Designing a minibinder for a Haloarchaeobius universal stress protein

The target is a universal stress protein from the archaeon Haloarchaeobius, or possibly one domain of it. The binder is an 87-residue miniprotein.

Target sequence: MYRILAAVGTDIERARTQVEYIRNLPDASTNVAVTIVHSYVEEDDANTPVDESLPPEESDAVIEVRSQLEAHDIEVDKQEIYSPVDRGILDAAEDVGAEQIVIAGRKRTPVGKALFGSTTQSVLLRSDIPVVVTGVPE

Starting binder: NRKRLEKMRQFFEEAYEEALERAEEFDEEDLPPEEAEDIFFDALEEFARRASPDDWAFVFTPEILRLFREFMEELMEAIKEKKKKSQ

A model of the two together, with the target as the first chain:
């Protein structure tokens, strides 16, 4: 079983890009299992608590990812992580034996430049396994 | 895939050269390390966009990640040496 760690935040449209990537992997329904970690990766919400990397409850985005993946017969479980989020993602990937990390990138605008936020950059600098960055086309 | 790695290597060389040129624009001030990292990540993002304009999902393999880190380390070293010469 090929295990993917998916870092899912609160933005449903970004979460759907992760679903589209995963469900289109070869033989995903028989060969892929997903562990969701819930985090504010790549979300610039000023209301996001600085000291908390995990929301107290599942977001609509996490519910959407689980529902969509299970609708495609992809096994899904969830694991909690602790701050700092980049280390939490890397530790969770090691703990579950993930073979790939999937993060949704930021939506780019003509003025905005960053596809990768600081968490994604930190994961890219430190991961020993493949990292996939998904995004929303303009 | 060796061809994908070769393309990425060439792209990182171009990003490295661009970053050095930008570092020269700070000739009287040291380029902060986080600014150098931002330049390099901008180049990596540009590559991802060019590689798949309709398919933006990009897989950073361990080999690509190691190559990226090697260029990042080389850039930081070059900026440090330039700083020493300007003093």
């Amino acid at each position: 079983m090929y295990r993917i760690l998916a870092a899912v935040g609160t933005d449903i449209e970004r979460a759907r890009t992760q679903v589209e990537y995963i469900r289109n992997l070869p033989d995903a329904s028989t060969n892929v299992a997903v562990t969701i970690v819930h985090s504010y990766v790549e979300e610039d919400d000023a209301n996001t608590p600085v000291d908390e990397s995990l929301p107290p409850e599942e977001s609509d985005a996490v519910i959407e990812v689980r529902s969509q993946l299970e609708a495609h017969d992809i096994e899904v479980d969830k694991q909690e992580i602790y701050s700092p989020v980049d280390r939490g993602i890397l530790d969770a990937a090691e703990d579950v034996g993930a073979e790939q990390i999937v993060i949704a990138g930021r939506k780019r605008t003509p003025v905005g430049k960053a596809l990768f936020g600081s968490t994604t950059q930190s994961v890219l600098l430190r991961s020993d396994i493949p990292v996939v960055v998904t995004g929303v086309p303009e | 895939n060796r061809k994908r790695l070769e393309k990425m290597r060439q792209f990182f060389e171009e990003a490295y050269e661009e970053a050095l040129e930008r570092a020269e624009e700070f000739d009287e001030e040291d380029l902060p390390p986080e600014e150098a990292e931002d330049i390099f990540f901008d180049a990596l993002e540009e590559f991802a966009r060019r590689a798949s304009p309709d398919d933006w999902a990009f897989v950073f393999t361990p080999e690509i990640l190691r190559l990226f880190r090697e260029f990042m380390e080389e850039l930081m070293e070059a900026i440090k040496e330039k700083k020493k010469k300007s003093q």

The site includes a target strand from V131 to T134, a helix bearing Q121, L124 and L125, a loop containing A114, L115 and F116, and nearby Y21. The binder pairs its own strand with the target's and lays its second and third helices alongside. Below, Y21 and all residues numbered above 100 belong to the target, and the rest to the binder unless noted.

All structures and binding effects here are model predictions, not experimental findings. Each candidate is built on the current lead, initially the starting binder, and compared with it.

What does A57M/L65S do? The modelled interface deteriorates sharply, and the binder can no longer be placed with confidence. A57, on the strand, lay against T134, and L65, in the third helix, against L124. Serine may be too small and polar to cover that leucine, but there are no reliable new contacts to check.

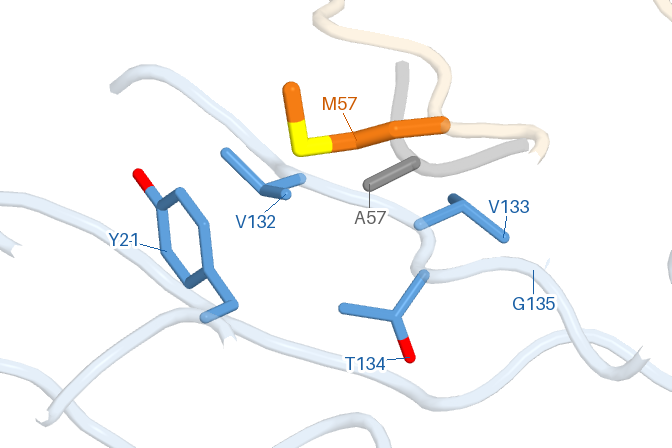
A57M is shown with the old side chain gray, the new one orange, and target residues including Y21, V132 and T134 blue. Dashes in these pictures mark polar contacts in a single prediction; the description keeps to bonds found in a majority of the models.

How does A57Y/M72D fare? It is predicted to be neutral. Tyrosine reaches beyond T134 to Y21 and V132, and D72 in the third helix meets L125, where methionine had no consistent contact. The extra contacts bring no net gain, so neither substitution is kept.

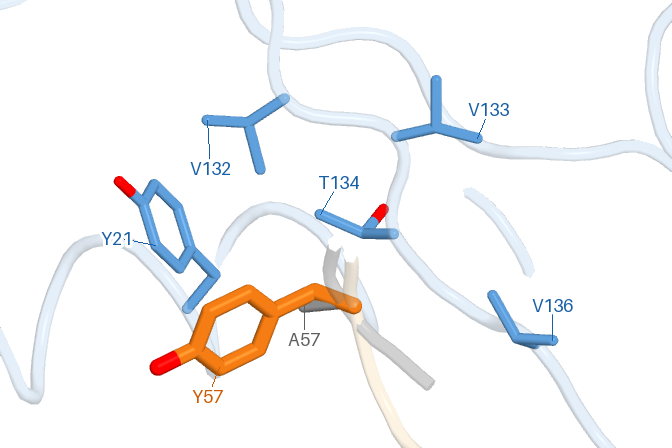
A57Y is shown with target Y21, V132 and T134.

What about E45T/L65I/F68M? The score is essentially unchanged. In the second helix, T45 keeps glutamate's hydrogen bond to the L115 backbone but loses F116. I65 only grazes L124 and its neighbors, while M68 touches both L124 and L125, perhaps compensating.

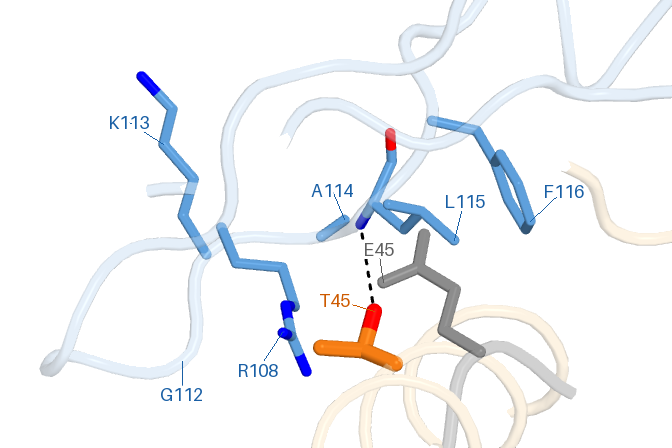
E45T is shown with target A114, L115 and F116.

Where does F41D/F58Y land? It underperforms in silico. F41, in the second helix, spanned F116, Q121, L124 and L125. Aspartate hydrogen-bonds to Q121 and touches A114 but abandons the rest, and E45 loses its backbone bonds. Y58 preserves strand pairing with V133 and adds L115, so the missing hydrophobic cover at 41 is the likelier cause.

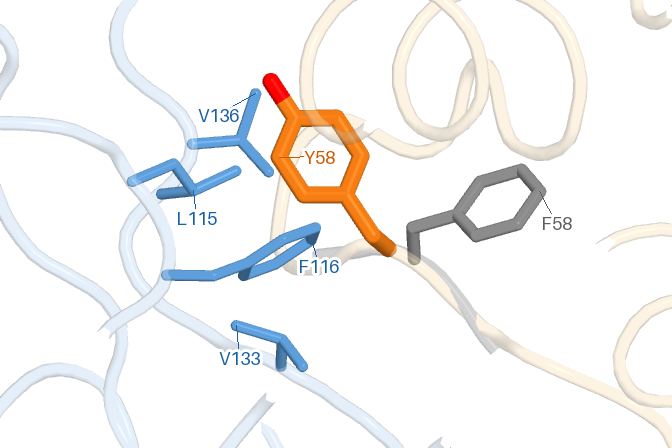
F58Y is shown with target L115, F116 and V133.

Does R49A/V59S change anything? The predicted effect is neutral. Alanine removes a positive charge in the second helix close to the similarly charged R108, along with that contact. On the strand, serine only brushes V132, which valine rested against. The effects may cancel, or both may be small.

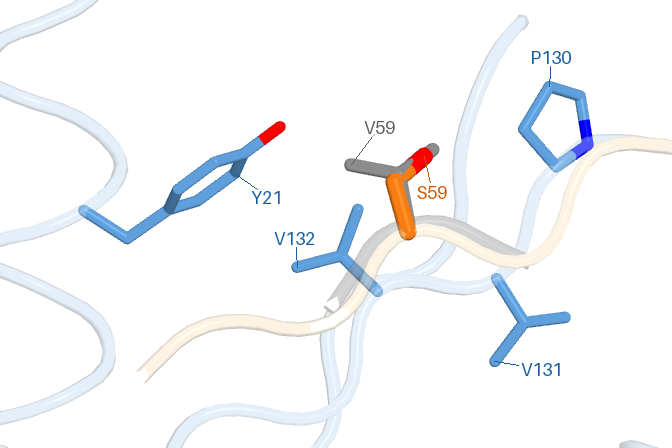
V59S is shown with target V131 and V132.

And R49Q/A57T? It scores level with the current lead. Glutamine replaces the like-charge pairing with a hydrogen bond to R108, and threonine adds Y21 to the T134 contact. Both look chemically reasonable, yet the contacts leave the flat result unexplained.

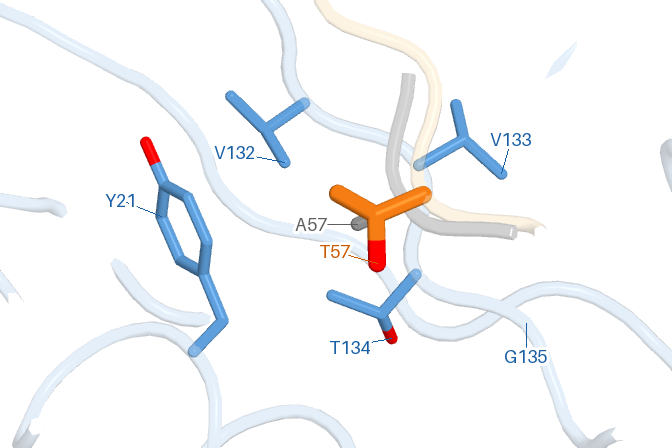
A57T is shown with target Y21 and T134.

What comes of E45D/F60M? The modelled interface holds steady. D45 forms a salt bridge with R108 and still bonds to the L115 backbone. M60 keeps the strand's backbone bond to V131 and touches L124, but gives up phenylalanine's packing against F116, V131 and V133. F58 now reaches F116, possibly filling in.

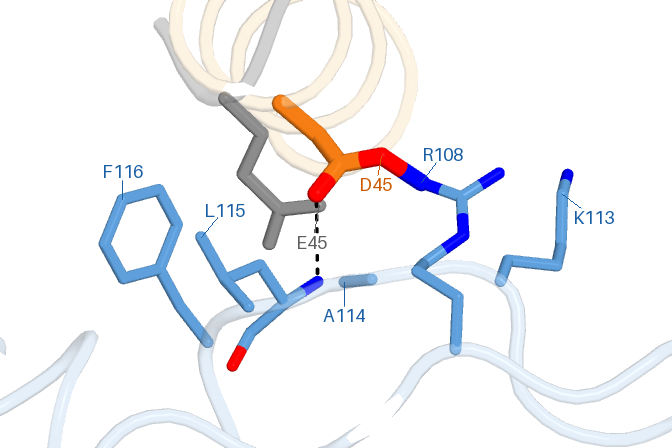
E45D is shown with target R108, A114 and L115.

How does D55V/W56G/A57Y compare? It outperforms the starting binder in silico and becomes the current lead. In the loop before the strand, W56 lay against T134, G135 and P137. Glycine instead makes backbone hydrogen bonds with G135 and V136, its flexibility plausibly letting the strand pairing extend. Y57 again covers Y21, V132 and T134, while position 55 stays clear of the target. Since A57Y appeared in a neutral pair earlier, the loop may matter most, though its effect is not isolated.

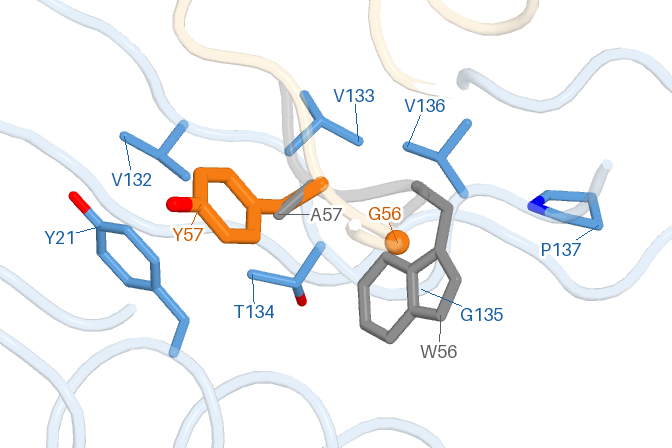
W56G and A57Y are shown with target Y21, T134, G135 and V136.

What happens with L44E/Y57E? The pair is predicted to be deleterious. E44, in the second helix, retains leucine's F116 contact and bonds to Q121, and E57 keeps tyrosine's neighbors. However, F41 loses L124 and L125, and E45 trades its L115 backbone bond for an R108 salt bridge. Charges beside these largely hydrophobic surfaces may disturb the packing.

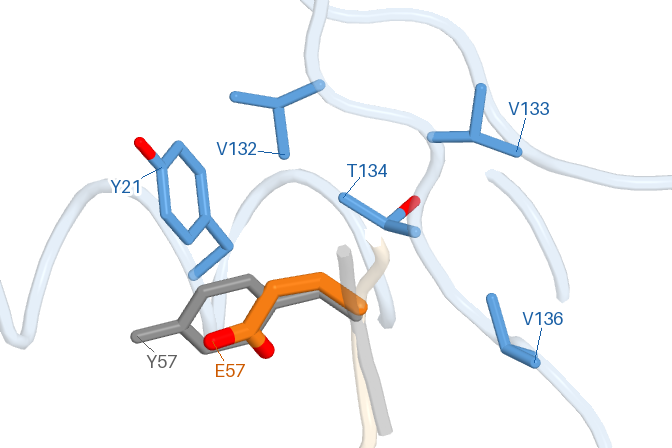
Y57E is shown with target Y21, V132 and T134.

Does F58W/V59I/P62A make a difference? None to speak of, by the score. Tryptophan adds L115, F116 and V136, and isoleucine stays on V132. A62, in the third helix, keeps I129 but loses P130. R69 gains a salt bridge with D128, while L44 slips off F116, so contacts seem mostly redistributed.

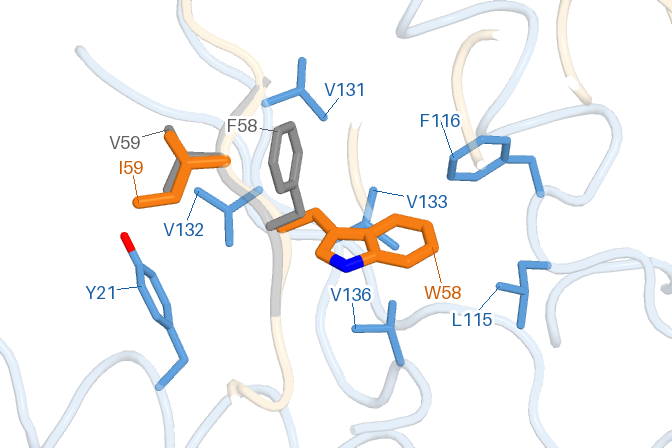
F58W and V59I are shown with target L115, F116, V132 and V136.

What is the effect of D42L/F60Y? It is expected neither to help nor to hurt. L42 gives the second helix new contacts with G112, K113 and A114. Y60 preserves most of phenylalanine's contacts, but it, L44 and E45 all lose F116, which may offset the gain.

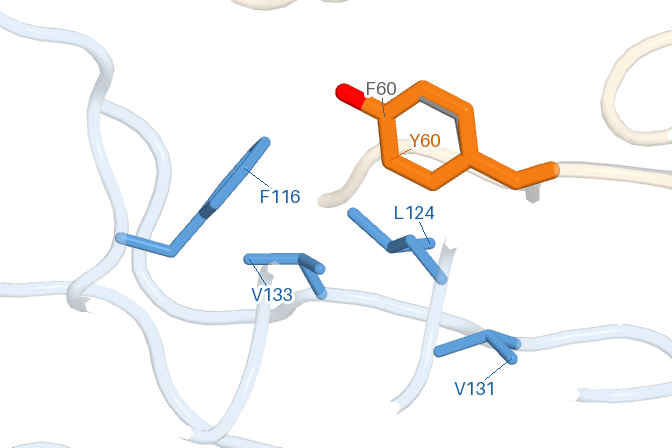
F60Y is shown with target F116, L124, V131 and V133.

How about E45A/D54G? This candidate ties with the current lead in silico. Alanine still touches L115 and F116 without glutamate's hydrogen bond, suggesting that bond is dispensable. G54, in the loop, only skims E138.

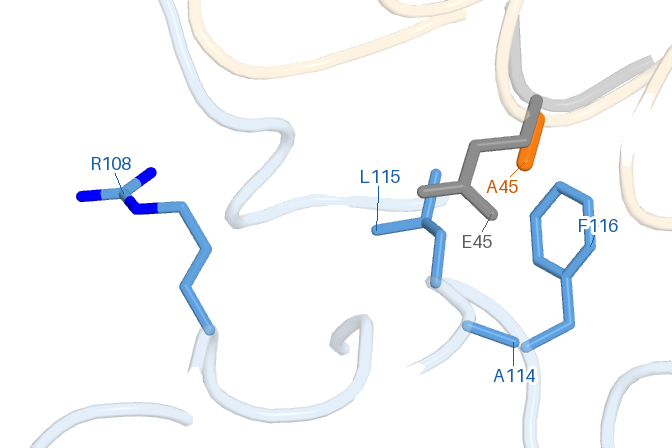
E45A is shown with target L115 and F116.

What does E37R/F68L bring? The modelled interface improves, and this becomes the current lead. E37, in the second helix, had no consistent contact, whereas the longer arginine hydrogen-bonds to Q121 and lies against L125. The smaller L68 stays on L125, while D38 gains a bond to Q121 and L65 reaches S127. The helices may settle more comfortably around the target's, through either substitution or both.

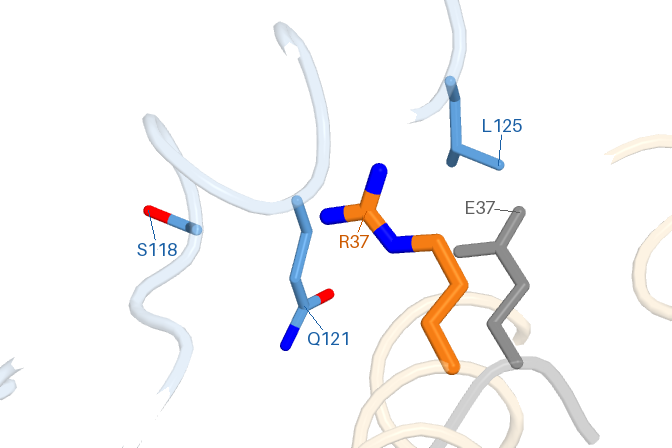
E37R is shown with target Q121 and L125.

Where does Y57H/M72D stand? It is superior by the score and takes over as the current lead. Histidine keeps Y21, V132 and T134, aspartate touches L125 as methionine does in this background, and R37 loses its Q121 bond. These contacts do not explain the gain, and M72D was earlier part of a neutral pair, so context may matter.

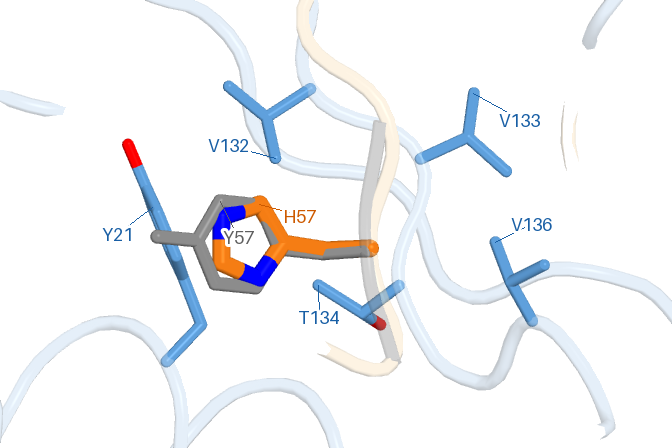
Y57H is shown with target Y21, V132 and T134.

What follows from Q10R/H57Y/E74A? The prediction barely moves. Positions 10 and 74, in the first and third helices, stay off the target, and tyrosine makes the same contacts as histidine. Either ring seems acceptable, which tentatively points to D72 as the source of the previous gain.

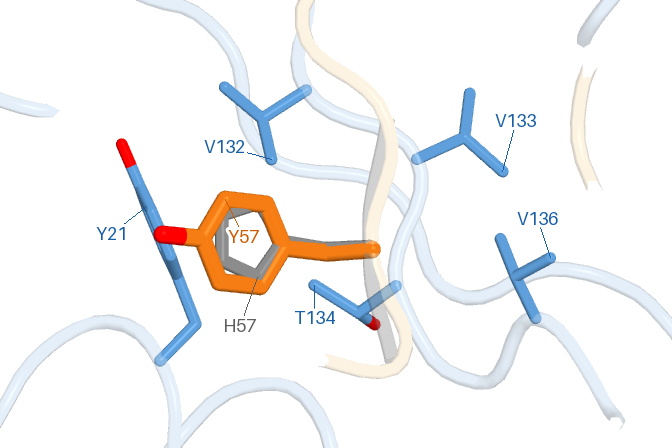
H57Y is shown with target Y21, V132 and T134.

How does R69E/D72S perform? It is expected to hurt binding. From the third helix, R69 donated hydrogen bonds to the backbone of L125 and S127, at the end of the target helix. Glutamate cannot do this, and both new residues only graze L125. Losing those bonds is a plausible cause, although D72 goes too.

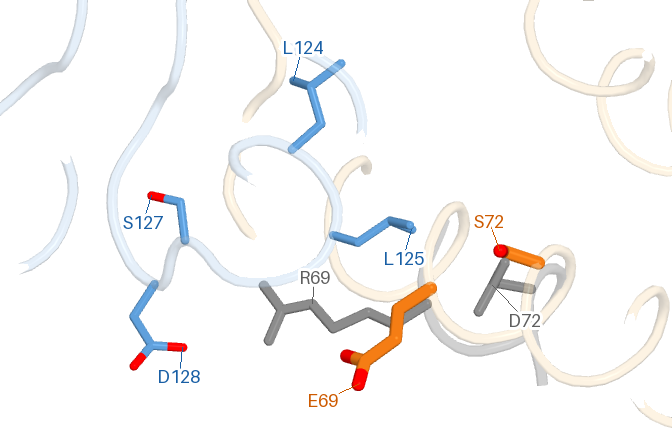
R69E and D72S are shown with target L125, S127 and D128.

What does D38F/G56H/L68F yield? It is far inferior by the score. F38 swaps the Q121 hydrogen bond for packing on A114 and Q121. H56 keeps the backbone bond to G135 but loses V136, perhaps because it is less flexible than glycine. F68 touches the same leucines as L68, yet F41 loses L125. The blame cannot be divided cleanly.

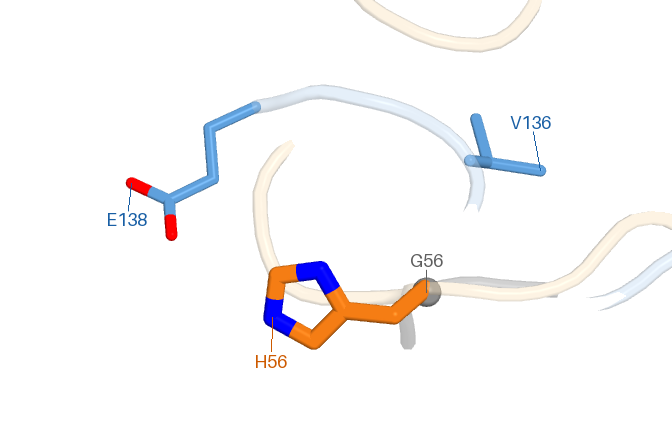
G56H is shown with target V136 and E138.

And what of F41S/L65F/L68F? It underperforms severely in silico, with no trustworthy bound arrangement. F41 covered F116, Q121 and L125, L65 met L124 and S127, and L68 lay against L124 and L125. Removing one ring while adding two nearby may leave both a hollow and crowding.

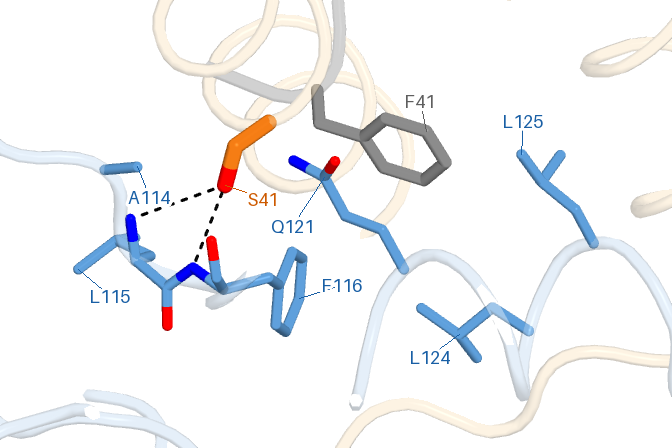
F41S is shown with target F116, Q121, L124 and L125.

The best design overall is the lead established by Y57H/M72D. It carries E37R/D55V/W56G/A57H/F68L/M72D relative to the start, is far superior to it by the score, and has a confidently predicted interface.

Final binder: NRKRLEKMRQFFEEAYEEALERAEEFDEEDLPPEEARDIFFDALEEFARRASPDVGHFVFTPEILRLLREFDEELMEAIKEKKKKSQ

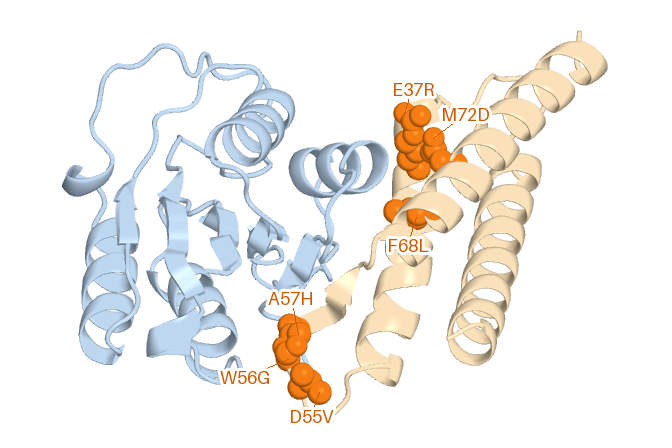
The final complex is shown with the target pale blue, the binder pale orange, and side chains that differ from the start as orange spheres.

For this target, the predictions favor a binder strand paired with V131 and V133, with glycine at 56 extending the backbone bonds to G135 and V136. Histidine or tyrosine suits 57, across Y21, V132 and T134, and 60 accepts phenylalanine, tyrosine or methionine. Around F116, L124 and L125, they favor phenylalanine at 41 and medium-sized aliphatic residues at 65 and 68. The polar rim is served by R69 bonding to the target backbone and D38 to Q121, with R37 and D72 beside L125. Positions 45, 49 and 59 appear tolerant.

The predictions disfavor candidates with small polar residues at 41, serine or phenylalanine at 65, glutamate at 44, 57 or 69, or the combination of bulky residues at 38, 56 and 68. Each warning comes from substitutions made together, so it is firmer for the combination than for any single position.